# Replacements in a nanobody against a DUF4440 domain-containing protein

The target is a DUF4440 domain-containing protein from Microbacterium testaceum.

Target sequence: MDTEAAWAAERALLRPDVRHDETALRTLLAPDFREFGQSGRAYDRNQMIAALLVSPGEDVPIHLSEQTTLPLGPDTVLLTYLLSHDGRLSRRSSVWRCADGEPRLVFHQGTSVGG

Starting nanobody, numbered sequentially: EVQLAESGGGLVEPGGSLRLSCAASGRTDGIFYMGWGRQAPGKQRELVATILLLGKADYVDSVKGRFTISRDNAKNTVYLQMNSLKPEDTAVYYCNAERFNLLKPNEVSWGQGTQVTVSS

Here is the predicted structure of the unmutated complex.
């Protein structure tokens, strides 16, 4: 399991150019992908791609801290981190499946801190 | 910010029909969720129907089979077709929209409302 590939893929999804690129999103998100958003909305793969493609762009920097990597199996890893953006904090968790060296995001959840 | 303008309310007899419209303007990029809530006098606002960008709709039990939500994404407009209206449907109906953002909580906006009165 290449956990650095999972972190690279996680950071790629945080880039606006990747988040507005449907081909890149379909490469990075697993067919069985699920997300729970900070507002309590649930998304499957197609819903998340549609939401990202219409989302506003941003030019304020993103900072990650408190990164933790937890192997869950031979090809599966849990990433957690604190995300800071535009004066707001959220805790993030992502489950990546990295079979054949190709990371696919299976699950993401964001939780607002001190909102 | 998102600005929401409802229309289509009015007075109708029991069993009648109305069609509500709500157009979003201003910062409409990222609108993923649209919906309708209602508030009767002296009561809390309740969600009635919701529709996501790809068309998935959900309804509160009391309106299932009678109300239909739809949206026109090119116009950023949501509709509520209300059939078989009952006096208990009398309320101010509010449009809402939610702008998706990955990095922060979604922004929720509500319209000013349109009155629906079902005469008893």
């Amino acid at each position: 399991m290449d956990t650095e590939a999972a972190w690279a893929a996680e950071r790629a999804l945080l880039r606006p150019d990747v988040r507005h690129d449907e081909t890149a999103l379909r490469t990075l998100l697993a067919p069985d992908f699920r997300e729970f958003g900070q507002s309590g909305r649930a998304y499957d793969r197609n819903q998340m791609i549609a939401a990202l493609l219409v989302s506003p762009g941003e030019d304020v920097p993103i900072h990650l801290s408190e990164q933790t990597t937890l192997p869950l199996g031979p090809d599966t890893v849990l990433l957690t981190y604190l995300l800071s953006h535009d004066g707001r904090l959220s805790r993030r968790s992502s489950v990546w499946r990295c079979a054949d060296g190709e990371p696919r995001l299976v699950f993401h959840q964001g939780t607002s801190v001190g909102g | 910010e998102v600005q929401l303008a409802e229309s289509g309310g009015g007075l109708v007899e029991p069993g009648g029909s109305l069609r509500l419209s709500c157009a979003a303007s201003g910062r409409t990029d990222g609108i993923f969720y649209m919906g309708w809530g209602r508030q009767a006098p002296g009561k809390q606002r309740e969600l009635v129907a919701t529709i996501l960008l790809l068309g998935k709709a959900d309804y509160v039990d009391s309106v299932k089979g009678r109300f239909t939500i739809s949206r026109d994404n090119a116009k950023n407009t949501v509709y509520l077709q209300m059939n078989s209206l009952k006096p208990e449907d009398t309320a101010v109906y509010y449009c809402n929209a939610e702008r998706f953002n990955l990095l922060k909580p979604n922004e929720v906006s509500w319209g000013q409302g349109t009155q629906v009165t079902v005469s008893s």

Every structure and effect reported here rests on a model's prediction of the interface, not on measurement.

## L102R and P105E

The CDR3 mutant L102R/P105E is predicted to be severely damaging. In the starting binder, L102 lies against target R19 and L52 and hydrogen-bonds through its backbone to R92, while binder P105 touches target Q38. The mutant cannot be placed reliably, so a poor fit of charges at these nonpolar positions is only an inference. The starting sequence remains the working design.

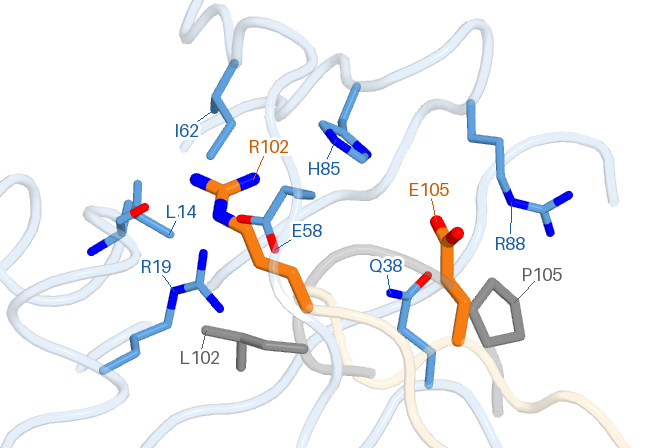
L102R and P105E overlaid on the earlier pose near target R19 and Q38, with old side chains gray, new ones orange and target residues blue. These views use one predicted model apiece and draw its polar contacts as dashes; the discussion ignores those that don't recur across predictions.

## F32I and L103G

With F32I and L103G, computed binding goes down. Binder I32 keeps the phenylalanine's partners and adds target M48. Binder L103 had nestled among target E58, I62, L83 and H85, whereas glycine only grazes the surface and loses the backbone bond to target Q38. The pose also shifts, breaking the salt bridge from binder E98 to target R41.

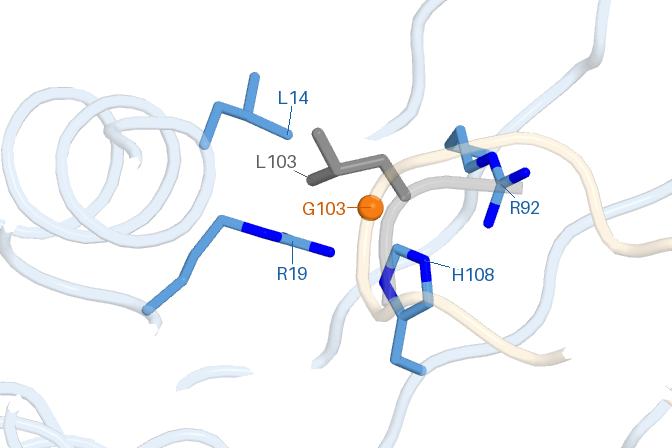
L103G near target R19 and R92, with the old binder overlaid on the new pose.

## F100G and L102F

Combining F100G with L102F lowers computed binding sharply. The ring of binder F100 had spanned target Y43, M48, A51, L52 and S55. Glycine removes that bulk and may loosen CDR3, but without a dependable model of the complex, neither replacement can be judged alone.

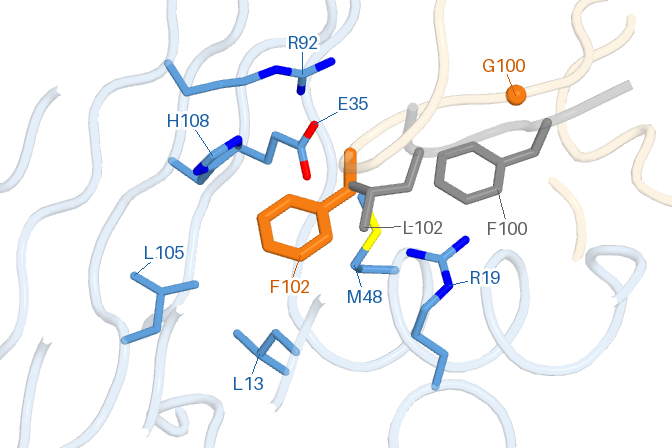
F100G and L102F with target R19, M48, R92 and H108.

## L103F and K104R

L103F with K104R is predicted to be tolerated, with no clear gain. Binder F103 retains target I62, L83 and H85 and the bond to Q38, exchanging E58 for R19. Binder R104 forms a salt bridge with target D86 but approaches the positive R88, so attraction and repulsion may offset each other. Neither replacement is adopted here.

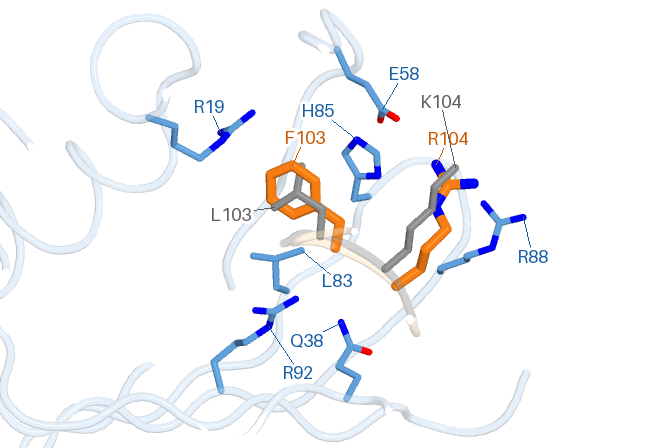
L103F and K104R beside target R19, L83, H85 and R88.

## L102F and K104R

Computed binding goes up when L102F accompanies K104R, and this mutant becomes the working design. Binder F102 preserves the leucine's contacts and also reaches target L14 and H108. Binder R104 makes the same contacts as in the preceding, neutral mutant. That points to fuller packing by the aromatic ring, although L102F is not tested alone.

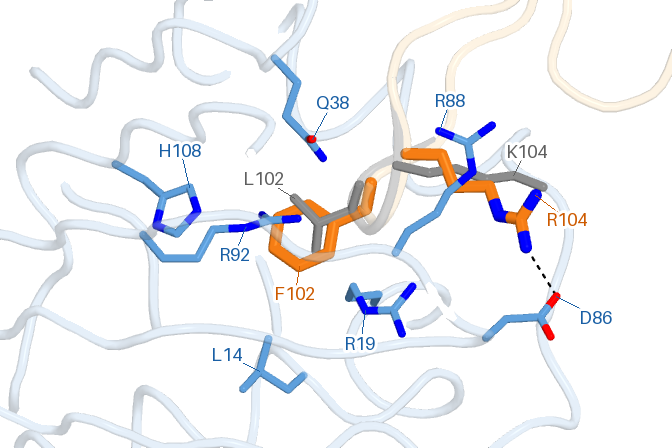
L102F and K104R among target L14, D86, R88 and H108.

## G30E and N106Y

G30E and N106Y together cause a large drop in computed binding. In the working design, G30 shares a backbone hydrogen bond with target V54, and N106 bonds to target S39 and Y43. Larger side chains could disturb these close polar contacts, but the mutant's placement is too uncertain to tell.

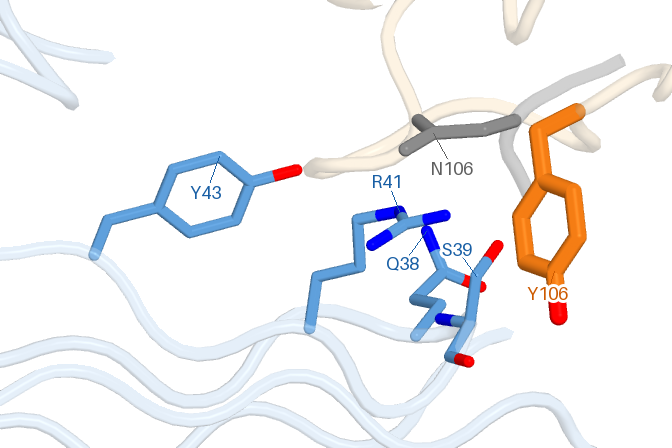
N106Y overlaid on the earlier pose, near target S39 and Y43.

## L54F and P105K

The mutant carrying L54F and P105K is predicted to be damaging. Binder F54 keeps target A50 but loses N46, and neighbouring binder L53 lets go of A50. Binder K105 still touches target Q38 and adds S112. The ring may fit this helix face poorly, or the loop may miss proline's rigidity.

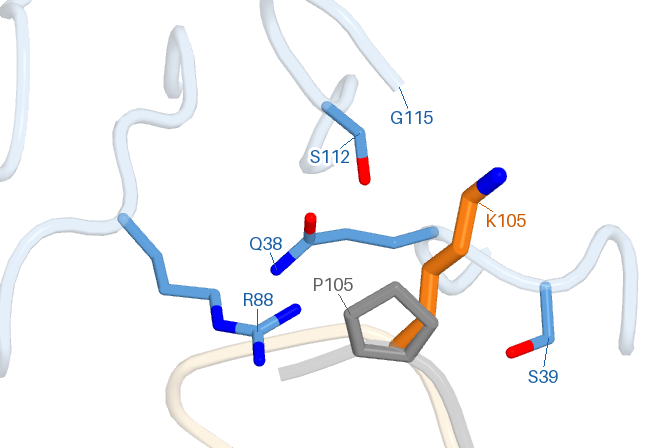
P105K with target Q38, S39 and S112.

## F32Y and L52D

F32Y with L52D is predicted to be strongly advantageous, and both enter the working design. Binder Y32 holds target Y43, Q47 and A51 and adds A50. At binder position 52, simple contact with target Q47 becomes a hydrogen bond, and binder L54 now touches Q47 too. Aspartate plausibly suits the glutamine's amide better than leucine does, though the two replacements' contributions cannot be separated.

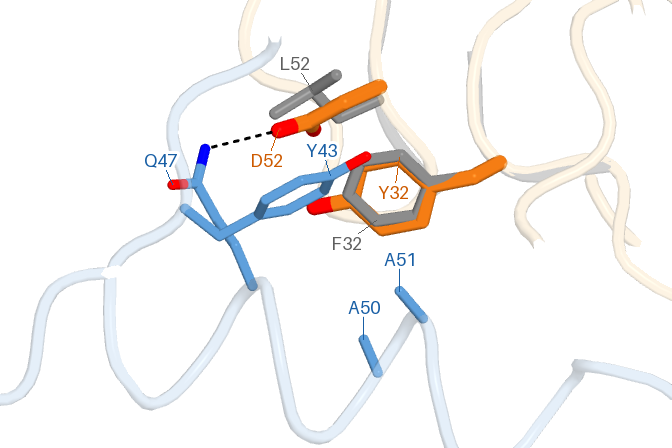
F32Y and L52D against target Y43, Q47, A50 and A51.

## E98D and L103H

Computed binding falls steeply with E98D and L103H. The shorter binder D98 keeps the salt bridge to target R41. Binder H103 gains a hydrogen bond to target E58 but gives up I62 and L83, while binder F102 loses target H108. The new polar bond seems a poor trade for hydrophobic packing, though shortening the acid may also matter.

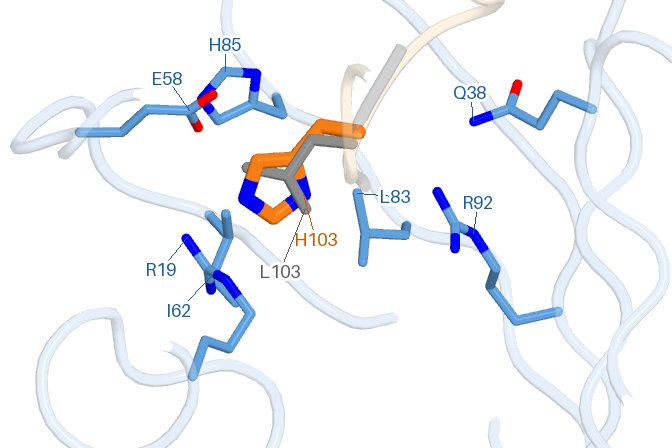
L103H among target E58, I62, L83 and H85.

## G30L and L54E

The pair G30L and L54E is predicted to be highly damaging. Binder L30 touches target S55 and P56 but lacks glycine's backbone bond to V54. Binder E54 retains only target A50, losing N46 and Q47. Binder Y32 and L53 also shed contact with that helix, suggesting that CDR1 and CDR2 both sit less snugly.

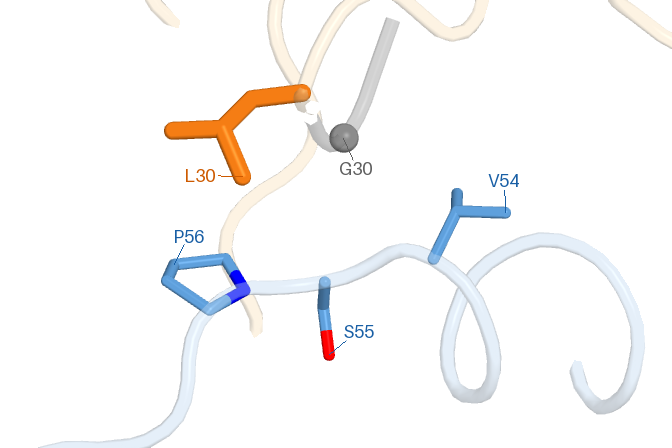
G30L beside target V54, S55 and P56.

## Y32F and F100L

Y32F and F100L send computed binding far down. Binder F32 loses target Y43, and L100 no longer reaches target M48, L52 or S55. Binder F102 and L103 also lose target R19 and L83, respectively. Leucine may be too small to seat CDR3, but reversing F32Y could share the cost.

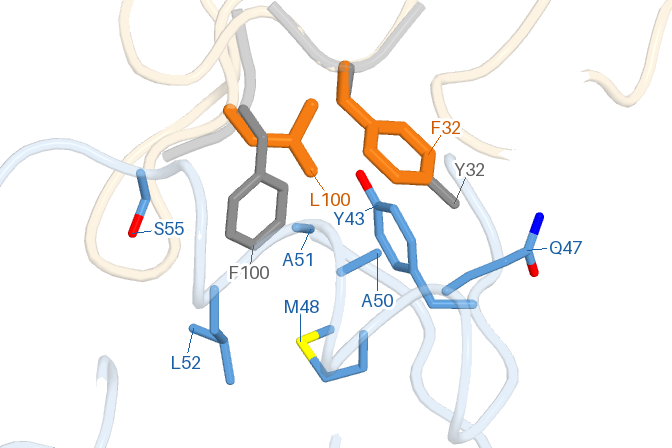
Y32F and F100L with target Y43, M48, L52 and S55.

## L53E and F102L

Introducing L53E and F102L reduces computed binding. Binder E53 keeps target V54 but loses A50, and its charge seems ill suited to these nonpolar partners. Binder L102 gives up target L14 and H108, the contacts phenylalanine had added, consistent with a preference for the ring.

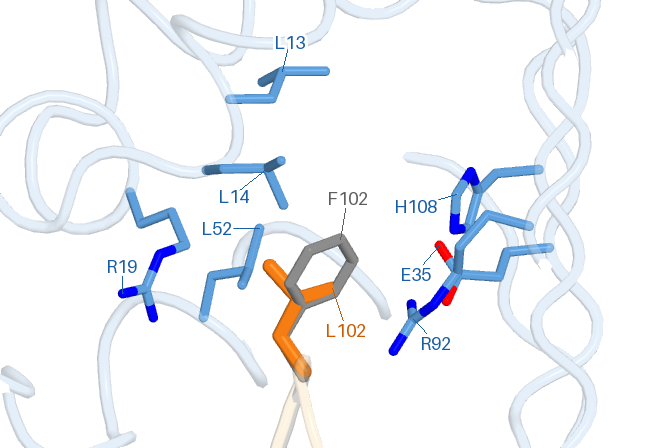
F102L among target L14, R19, L52 and H108.

## G30K and E98M

G30K with E98M is predicted to be very damaging. Binder K30 rests on target V54, S55 and P56 without the backbone bond, and uncharged binder M98 merely brushes target R41, ending the salt bridge. Backbone bonds from binder F102 and L103 to target R92 and Q38 also disappear, so the disturbance appears to spread along CDR3.

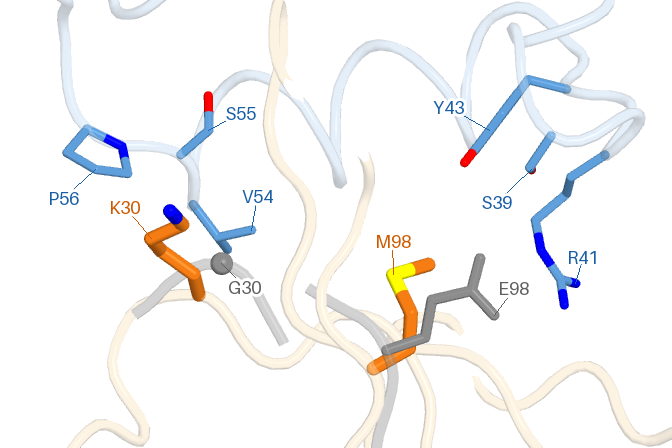
G30K and E98M with target R41, Y43, V54 and P56.

## L53Y and L54E

With L53Y and L54E, computed binding goes down greatly. Binder Y53 keeps target V54 but loses A50, while binder E54 again loses target N46 and Q47. Both mutants containing L54E fare badly, which suggests that glutamate cannot replace leucine's packing on this helix.

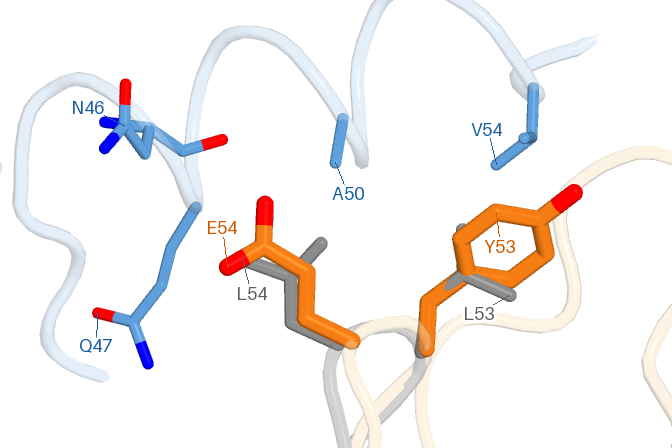
L53Y and L54E facing target N46, Q47, A50 and V54.

## D29E and L53Y

D29E with L53Y leaves computed binding about level, and the working design stands. Binder E29 settles against target P56, which aspartate only skimmed. Binder Y53 again loses target A50, and binder F102 loses target H108. Unless D29E compensates, tyrosine is tolerated at position 53, making L54E the likelier cause of the preceding drop.

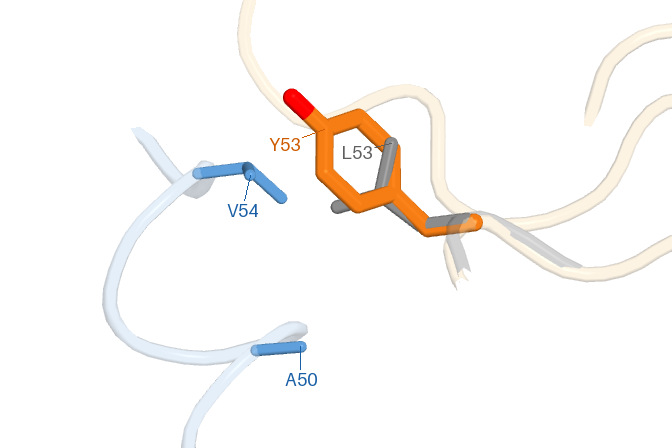
L53Y beside target A50 and V54.

## F100P and L103I

The F100P/L103I mutant is predicted to be damaging. Binder P100 trades the ring's broad packing for a backbone bond to target S55. Binder I103 loses target E58 and L83 but gains R19 and a backbone bond to R92. Binder F102 leaves target L14 and R19 and picks up Y43. The new contacts apparently fail to repay the lost packing.

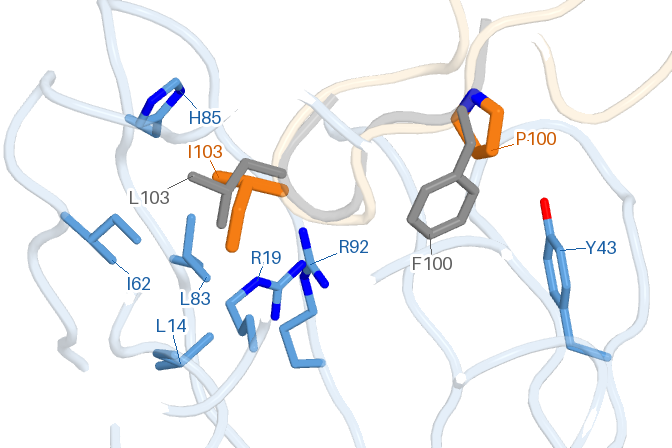
F100P and L103I with target R19, Y43, I62 and R92.

## The final design: F32Y, L52D, L102F and K104R

The best design carries F32Y, L52D, L102F and K104R. Its computed binding is far above that of the start, and its interface is predicted with confidence.

Final sequence: EVQLAESGGGLVEPGGSLRLSCAASGRTDGIYYMGWGRQAPGKQRELVATIDLLGKADYVDSVKGRFTISRDNAKNTVYLQMNSLKPEDTAVYYCNAERFNFLRPNEVSWGQGTQVTVSS

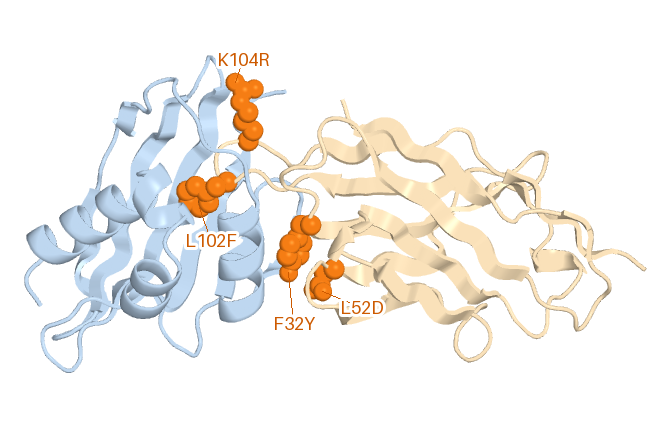
The final complex, with the target pale blue, the binder pale orange and side chains that differ from the start as orange spheres.

## What the target wants from a binder

The predictions favor a hydrophobic CDR3, although paired replacements make each preference an inference. Binder F100 covers target Y43 and the helix around M48, binder F102 reaches target L14 and H108, and leucine or phenylalanine at 103 meets target I62 and L83. On the target helix bearing Q47 and A50, they favor binder Y32 together with a hydrogen-bonding D52, and leucine at 54.

Around this core, the favored designs keep binder G30 bonded to target V54, E98 paired with target R41, P105 against target Q38, and N106 bonded to target S39 and Y43. Binder positions 29, 53 and 104 appear to allow some variation. The predictions argue against shrinking F100 or F102, making 103 tiny or polar, enlarging G30, neutralizing E98, and placing glutamate at 53 or 54.